Side-chain changes in a nanobody designed against methylmalonyl-CoA mutase

The target was a methylmalonyl-CoA mutase, possibly a single domain of it, from an unclassified member of Candidatus Rokubacteria. The site combined its N-terminal strand, an acidic loop following a helix, and its C-terminal tail.

Target sequence: MGTQVAARRIRVLLVKTGLDGHDRGVLVVAKALSHAGMEVIYGGLHLRPGQIAKVAAEESVDVVGLSSLSDNHRALVPRIMEELKKVGLDDVMVLLGGFIQDEDVPVMKAAGVAEVFGVGTRLEDIAKYIRTHVRPA

Starting nanobody sequence: EVQLVESGGGLVQAGGSLRLSCAASGSTSRITKRRWYRQAPGKQRELVASITRGGSISYVDSVKGRFTISRDNAENTLYLQMNSLKPEDTAVYYCWDMVAGELIIEYWGQGTQVTVSS

Computed backbone of the complex, before any changes:
């Protein structure tokens, strides 16, 4: 019994953060990433930070994508990062998208977000970013 | 193209220590992440500890303060020092290495049994 080798698609967990029930944009991203050859798990609406981390661990994801439309990213992102660390996933790529004010971008990156995608970002640019940066740890 | 050989498992009394090793050979320069996983009887495989190429380390809470992941890049060997072992640490422990490209390529060692008696 030697070394076992498994090949799989890049696995992305997408979550809409915040209290509104509007998820149209995150579902468009999910479809685009799936068409780009990734395995997308849509975590839905209203997940708490600990639930996000639990799903990320259970599904063995490479990427967690967070969509924010309501300014709650300042409070939620650091807590999501803490919960990911508690389950041993400090090495997972975290992306943040949505209505993110320019002054928040450095704060989110300092908290551990790999990249922030604003309104109007082309869907293929998100897919390209994931492919080119999942390599670095 | 990457080969992983695990060693160091065995039977130990609660409170004891074991050191697991995972020697990697082959195309090791492309490995970007290394992790230890474990699988207890009747349970799903779970992450224990990870280390990145850049040296970032993380642990699942249940092993923090007791387990230490480390590596020897010259020998391409990953270690897991396990102290203060408990019966709930009983599991098969697996070394895991990742290479990323168009696909994620995962390499798994054969596993080494750790049994902690009460």
């Amino acid at each position: 019994m030697g070394t076992q080798v498994a090949a799989r698609r890049i696995r992305v967990l997408l979550v809409k953060t915040g209290l509104d029930g509007h998820d149209r944009g995150v579902l468009v991203v999910a479809k685009a990433l799936s068409h780009a050859g990734m395995e997308v798990i849509y975590g839905g609406l209203h997940l708490r930070p600990g639930q996000i981390a639990k799903v990320a661990a259970e599904e063995s994801v490479d990427v967690v994508g967070l969509s924010s439309l309501s300014d709650n990213h300042r409070a939620l992102v650091p807590r999501i990062m803490e919960e990911l660390k508690k389950v041993g996933l400090d090495d997972v790529m975290v992306l943040l998208g949505g209505f993110i004010q320019d002054e928040d971008v450095p704060v989110m990156k300092a908290a551990g977000v790999a990249e922030v995608f604003g309104v109007g970002t082309r869907l293929e640019d998100i897919a390209k970013y994931i492919r080119t940066h999942v390599r670095p740890a | 193209e990457v080969q992983l050989v695990e060693s160091g498992g065995g039977l130990v009394q609660a409170g004891g220590s074991l050191r697991l090793s995972c020697a990697a050979s082959g195309s090791t320069s492309r490995i970007t992440k290394r992790r230890w996983y474990r699988q207890a009887p009747g349970k799903q495989r779970e992450l224990v500890a990870s280390i990145t190429r850049g040296g970032s380390i993380s642990y699942v809470d249940s092993v923090k303060g007791r387990f230490t992941i480390s590596r020897d890049n010259a020998e391409n060997t990953l270690y897991l020092q396990m102290n203060s072992l408990k019966p709930e640490d009983t599991a098969v422990y697996y070394c895991w290495d990742m290479v990323a490209g168009e696909l994620i390529i995962e390499y798994w060692g054969q596993g080494t049994q750790v049994t902690v008696s009460s």

Residues are numbered sequentially along each chain, without an antibody numbering scheme. All structures and binding effects here are model predictions, and experiments might show something different.

In the starting design, binder residues I104, E106 and W108 formed backbone hydrogen bonds with R8, A6 and Q4 of the target strand. In CDR1, K33 and R35 met target D91 in the acidic loop, while T32 rested against target R135 in the tail. Each variant was built from, and compared with, the best design so far, called the template.

1. T52->F in CDR2 gave a large predicted loss. Threonine had rested against target A137, whereas phenylalanine lay against D91 and P136. Binder K33 also exchanged its hydrogen bond to the D91 backbone for a salt bridge. The ring may have been too bulky to sit between loop and tail without disturbing its neighbours.

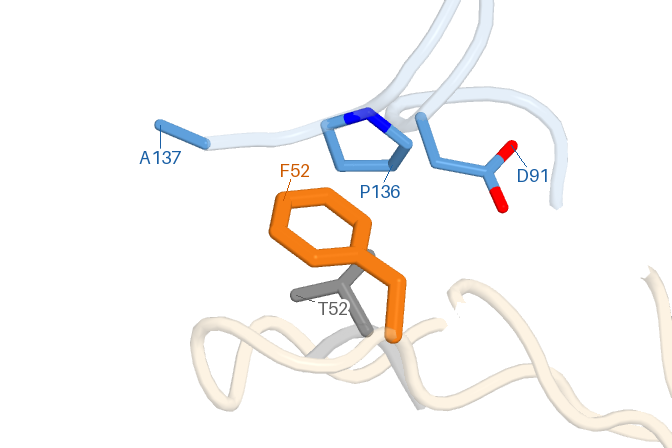
T52->F near target D91, P136 and A137, with the old side chain gray, the new one orange and target residues blue. Dashes in these pictures mark polar contacts in a single prediction; the text follows the consensus of the predictions, so the two can differ.

2. G101->D in CDR3 left predicted binding essentially unchanged. Glycine had only grazed target I10, and aspartate only grazed R135. The added negative charge formed no salt bridge with that arginine, and the starting design remained the template.

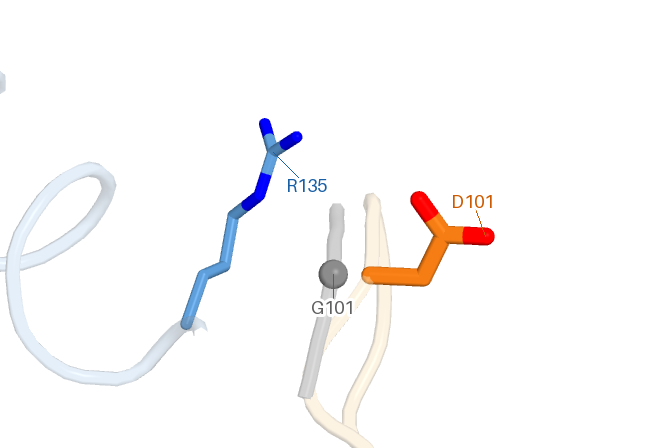
G101->D beside target R135.

3. T32->D in CDR1, with G54->N and S58->G in CDR2, produced a predicted gain. D32 formed a salt bridge with target R135 and touched P136, as binder K33 now also did. N54 hydrogen-bonded to the backbone of target A137, while position 58 gave up its hydrogen bond to G88. A better grip on the tail plausibly outweighed that sacrifice, although no substitution could be credited alone. All three entered the template.

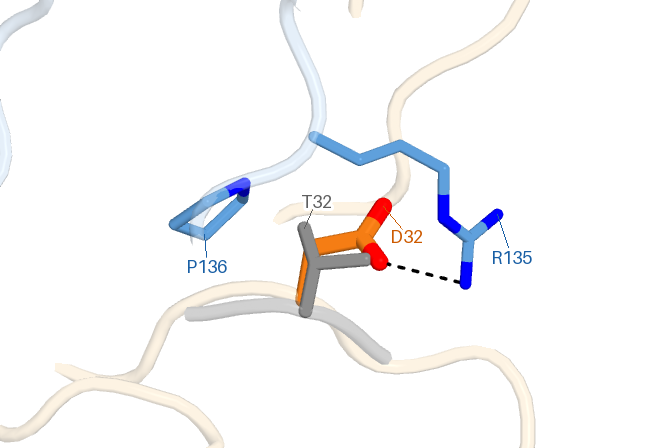
T32->D with target R135 and P136.

4. Combining G58->R in CDR2 with E102->Y and E106->D in CDR3 brought a large predicted loss. The binder could not be placed reliably, so only the old contacts offered clues. E106 had formed a salt bridge with target R8, which the shorter aspartate might struggle to preserve. Positions 58 and 102 had made little or no contact, but their new bulk could also have interfered.

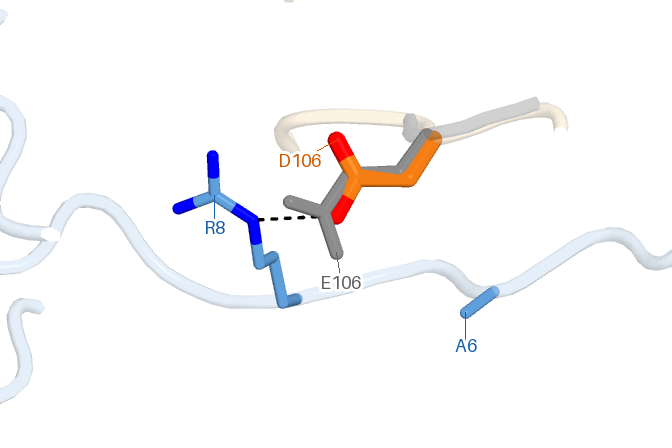
E106->D with target A6 and R8.

5. With L103->I in CDR3, the prediction stayed about level. Leucine had lain against target R8 and R9, while isoleucine, which branches closer to the backbone, merely brushed A7 and R8. Binder I105 also lost its contact with target A7. This packing therefore seemed to contribute little, and the template kept leucine.

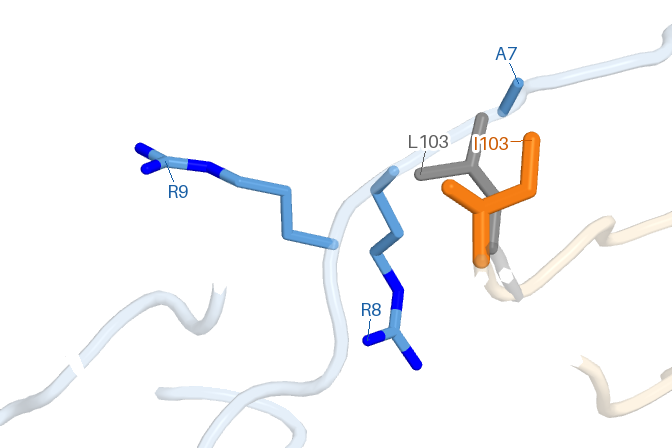
L103->I alongside target A7, R8 and R9.

6. T52->E and I57->L in CDR2, together with I105->A in CDR3, led to a large predicted loss. No dependable complex emerged. In the template, T52 touched target D91, so glutamate may have introduced both crowding and charge repulsion. I57 had only skimmed target D90, and alanine shortened a side chain that had rested on A7. The individual effects could not be separated.

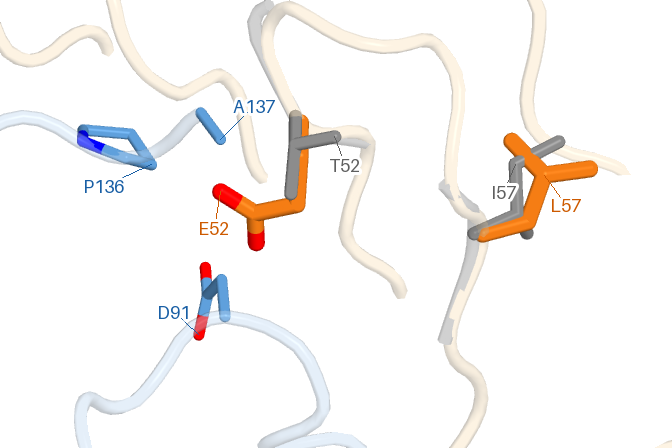
T52->E and I57->L overlaid on the template's pose, with target D91, P136 and A137.

7. Y59->H in CDR2 made no appreciable difference to predicted binding. Both rings made only glancing contact around target K85 and G88, suggesting a peripheral position with little preference between them. Tyrosine was retained.

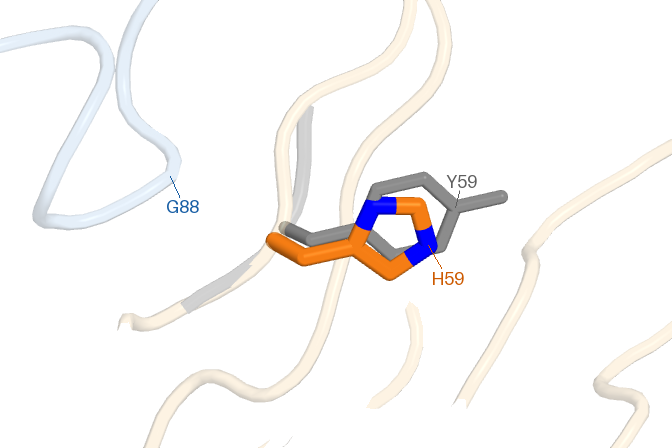
Y59->H near target G88.

8. For R35->Y in CDR1, the result was a large predicted loss. Arginine had formed a salt bridge with target D91, and the variant had no trustworthy placement. A neutral, rigid ring cannot reproduce that charge pair, which was probably an important anchor on the acidic loop.

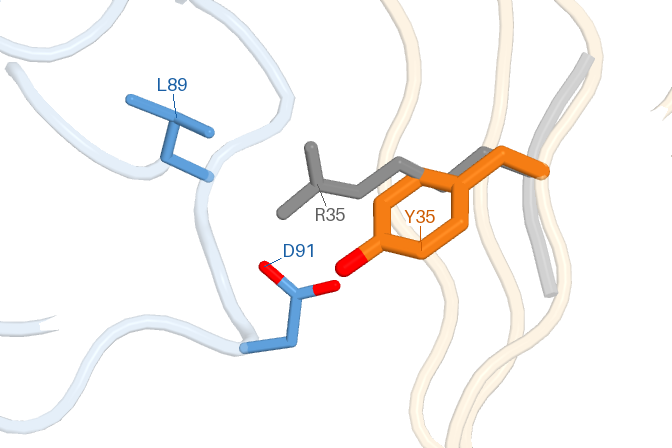
R35->Y overlaid on the template's pose, with target L89 and D91.

9. M98->R in CDR3 yielded a predicted gain. Methionine had made no consistent contact, but arginine formed a salt bridge with target D62 and a hydrogen bond to the V134 backbone. Its long side chain ends in a charged group with several hydrogen-bond donors, which apparently suited both partners at once. R98 was carried forward.

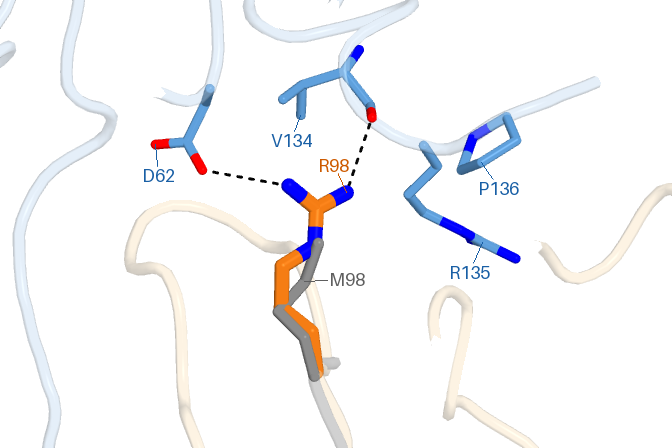
M98->R with target D62, V134, R135 and P136.

10. I104->T in CDR3 caused a large predicted loss. Isoleucine had nestled among target R8, I10 and D62 while its backbone paired with R8. With threonine, the binding arrangement became uncertain. The smaller, polar side chain probably supplied too little hydrophobic packing to support the strand pairing.

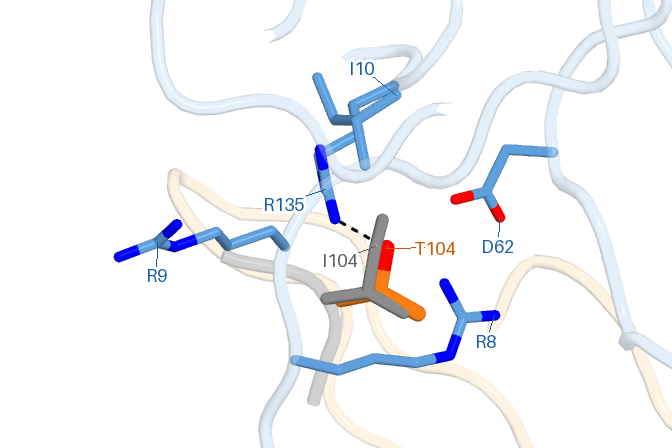
I104->T among target R8, I10 and D62.

11. The variant carrying D32->V in CDR1 showed a large predicted loss. No reliable complex was obtained. Aspartate had lain against target R135 and P136, although its salt bridge was not evident in this template. Branched, nonpolar valine may have fitted poorly there and forfeited a broader attraction to the arginine.

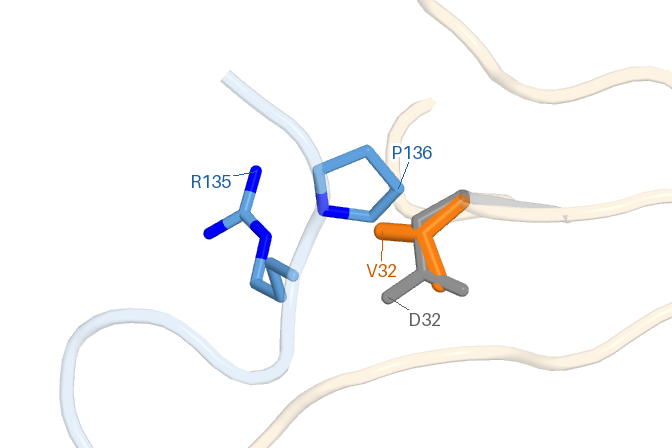
D32->V overlaid on the template's pose, with target R135 and P136.

12. K33->R in CDR1 resulted in a predicted loss. Arginine kept the hydrogen bond to the target D91 backbone and added a salt bridge, but no longer touched P136. Elsewhere, binder D32, L47 and Q110 lost contact with target R135, L89 and M1, respectively. Accommodating the broader charged group may have shifted the binder, costing more than the salt bridge returned.

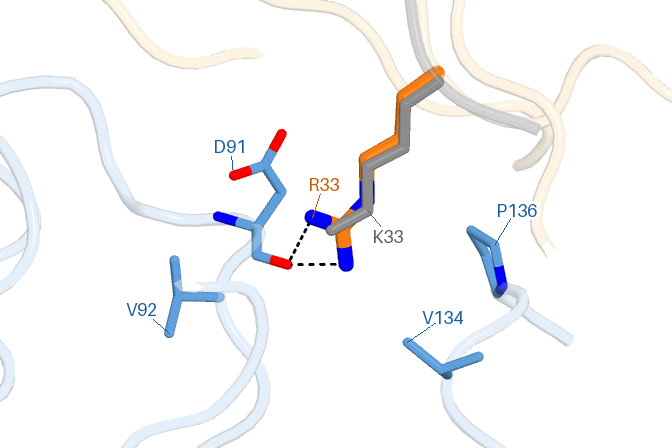
K33->R with target D91, V92, V134 and P136.

13. R98->Y, A100->S and L103->K, all in CDR3, together gave a predicted loss. Tyrosine hydrogen-bonded to target D62 but lacked arginine's salt bridge and its bond to the V134 backbone. S100 added contact with target V134, K103 scarcely reached R8, and binder I105 and Q110 lost packing. Removing R98 was a plausible cause, given its earlier benefit, but the other substitutions may have contributed.

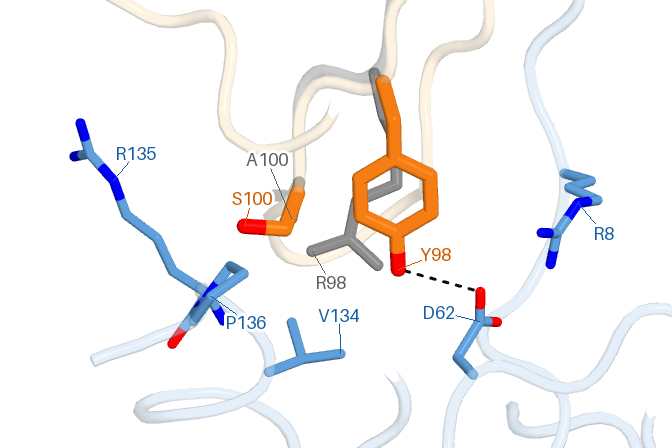
R98->Y and A100->S with target D62, V134 and R135.

14. When D32->Q in CDR1 accompanied R98->K and I104->M in CDR3, a large predicted loss followed. The binder's position was left unresolved. Glutamine removed the negative charge near target R135, lysine offered fewer ways to bridge D62 and V134, and methionine changed the shape fitted against R8 and I10. Any of these might have mattered, however conservative they looked in sequence.

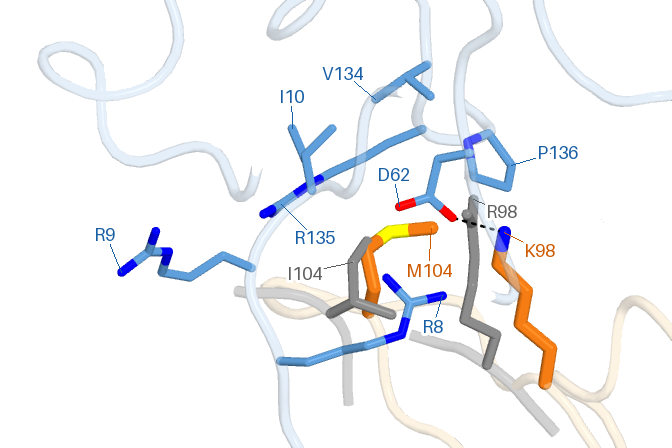
I104->M and R98->K with target R8, I10, D62 and V134.

15. S56->I in CDR2 brought a predicted gain. Serine had no persistent partner, whereas isoleucine reached target D90. Even an acidic residue offers carbon atoms to pack against, and the larger side chain probably extended the interface in this way. I56 joined the template.

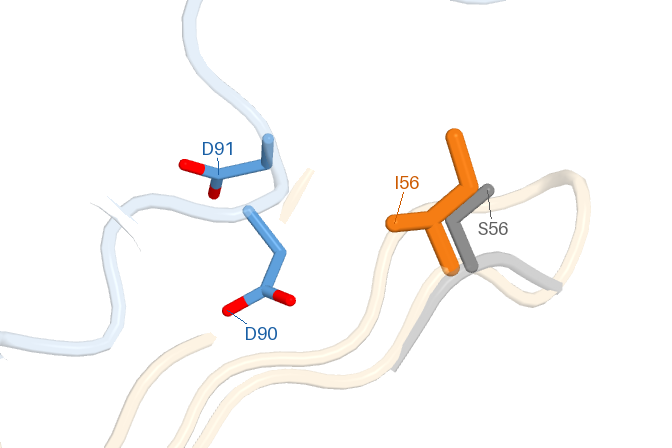
S56->I beside target D90 and D91.

16. R53->S in CDR2 was predicted to be roughly neutral. Arginine had touched target R135 and hydrogen-bonded to the P136 backbone. Serine hardly reached P136, and binder A100 also lost contact with R135. Relief of repulsion between the two arginines may have offset the missing contacts. The template kept R53.

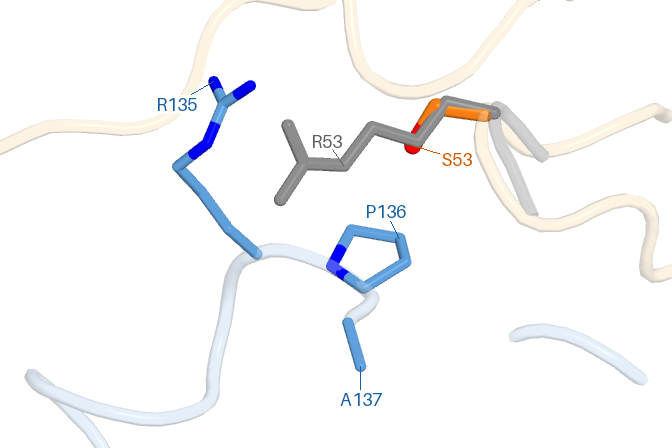
R53->S near target R135, P136 and A137.

The best design was variant 15, which carried T32->D, G54->N, S56->I, S58->G and M98->R. It showed a large predicted gain over the start, and its interface was modelled with confidence.

Final nanobody sequence: EVQLVESGGGLVQAGGSLRLSCAASGSTSRIDKRRWYRQAPGKQRELVASITRNGIIGYVDSVKGRFTISRDNAENTLYLQMNSLKPEDTAVYYCWDRVAGELIIEYWGQGTQVTVSS

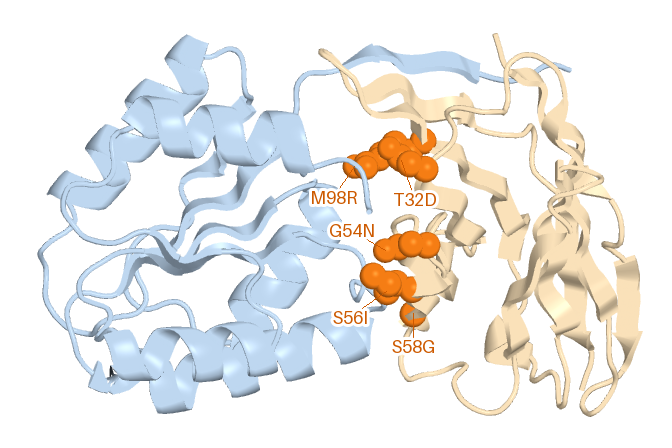
The whole final complex, with the target pale blue, the binder pale orange and side chains that differ from the start as orange spheres.

Overall, the predictions favored a binder that paired with the target's N-terminal strand through positions 104, 106 and 108, with hydrophobic isoleucine at 104. Around that strand, they favored complementary charges: binder R35 facing target D91, R98 facing D62, and D32 beside R135. Binder E106 also paired with target R8, though it was never changed alone. Near the acidic loop, the preferred binder side chains were lysine at 33, compact threonine at 52 and isoleucine at 56.

Binder positions 53, 59, 101 and 103 tolerated the single substitutions tried without benefiting. The predictions argued against bulk at 52, arginine at 33, valine at 32, a small polar residue at 104, and giving up the arginines that met the target's aspartates.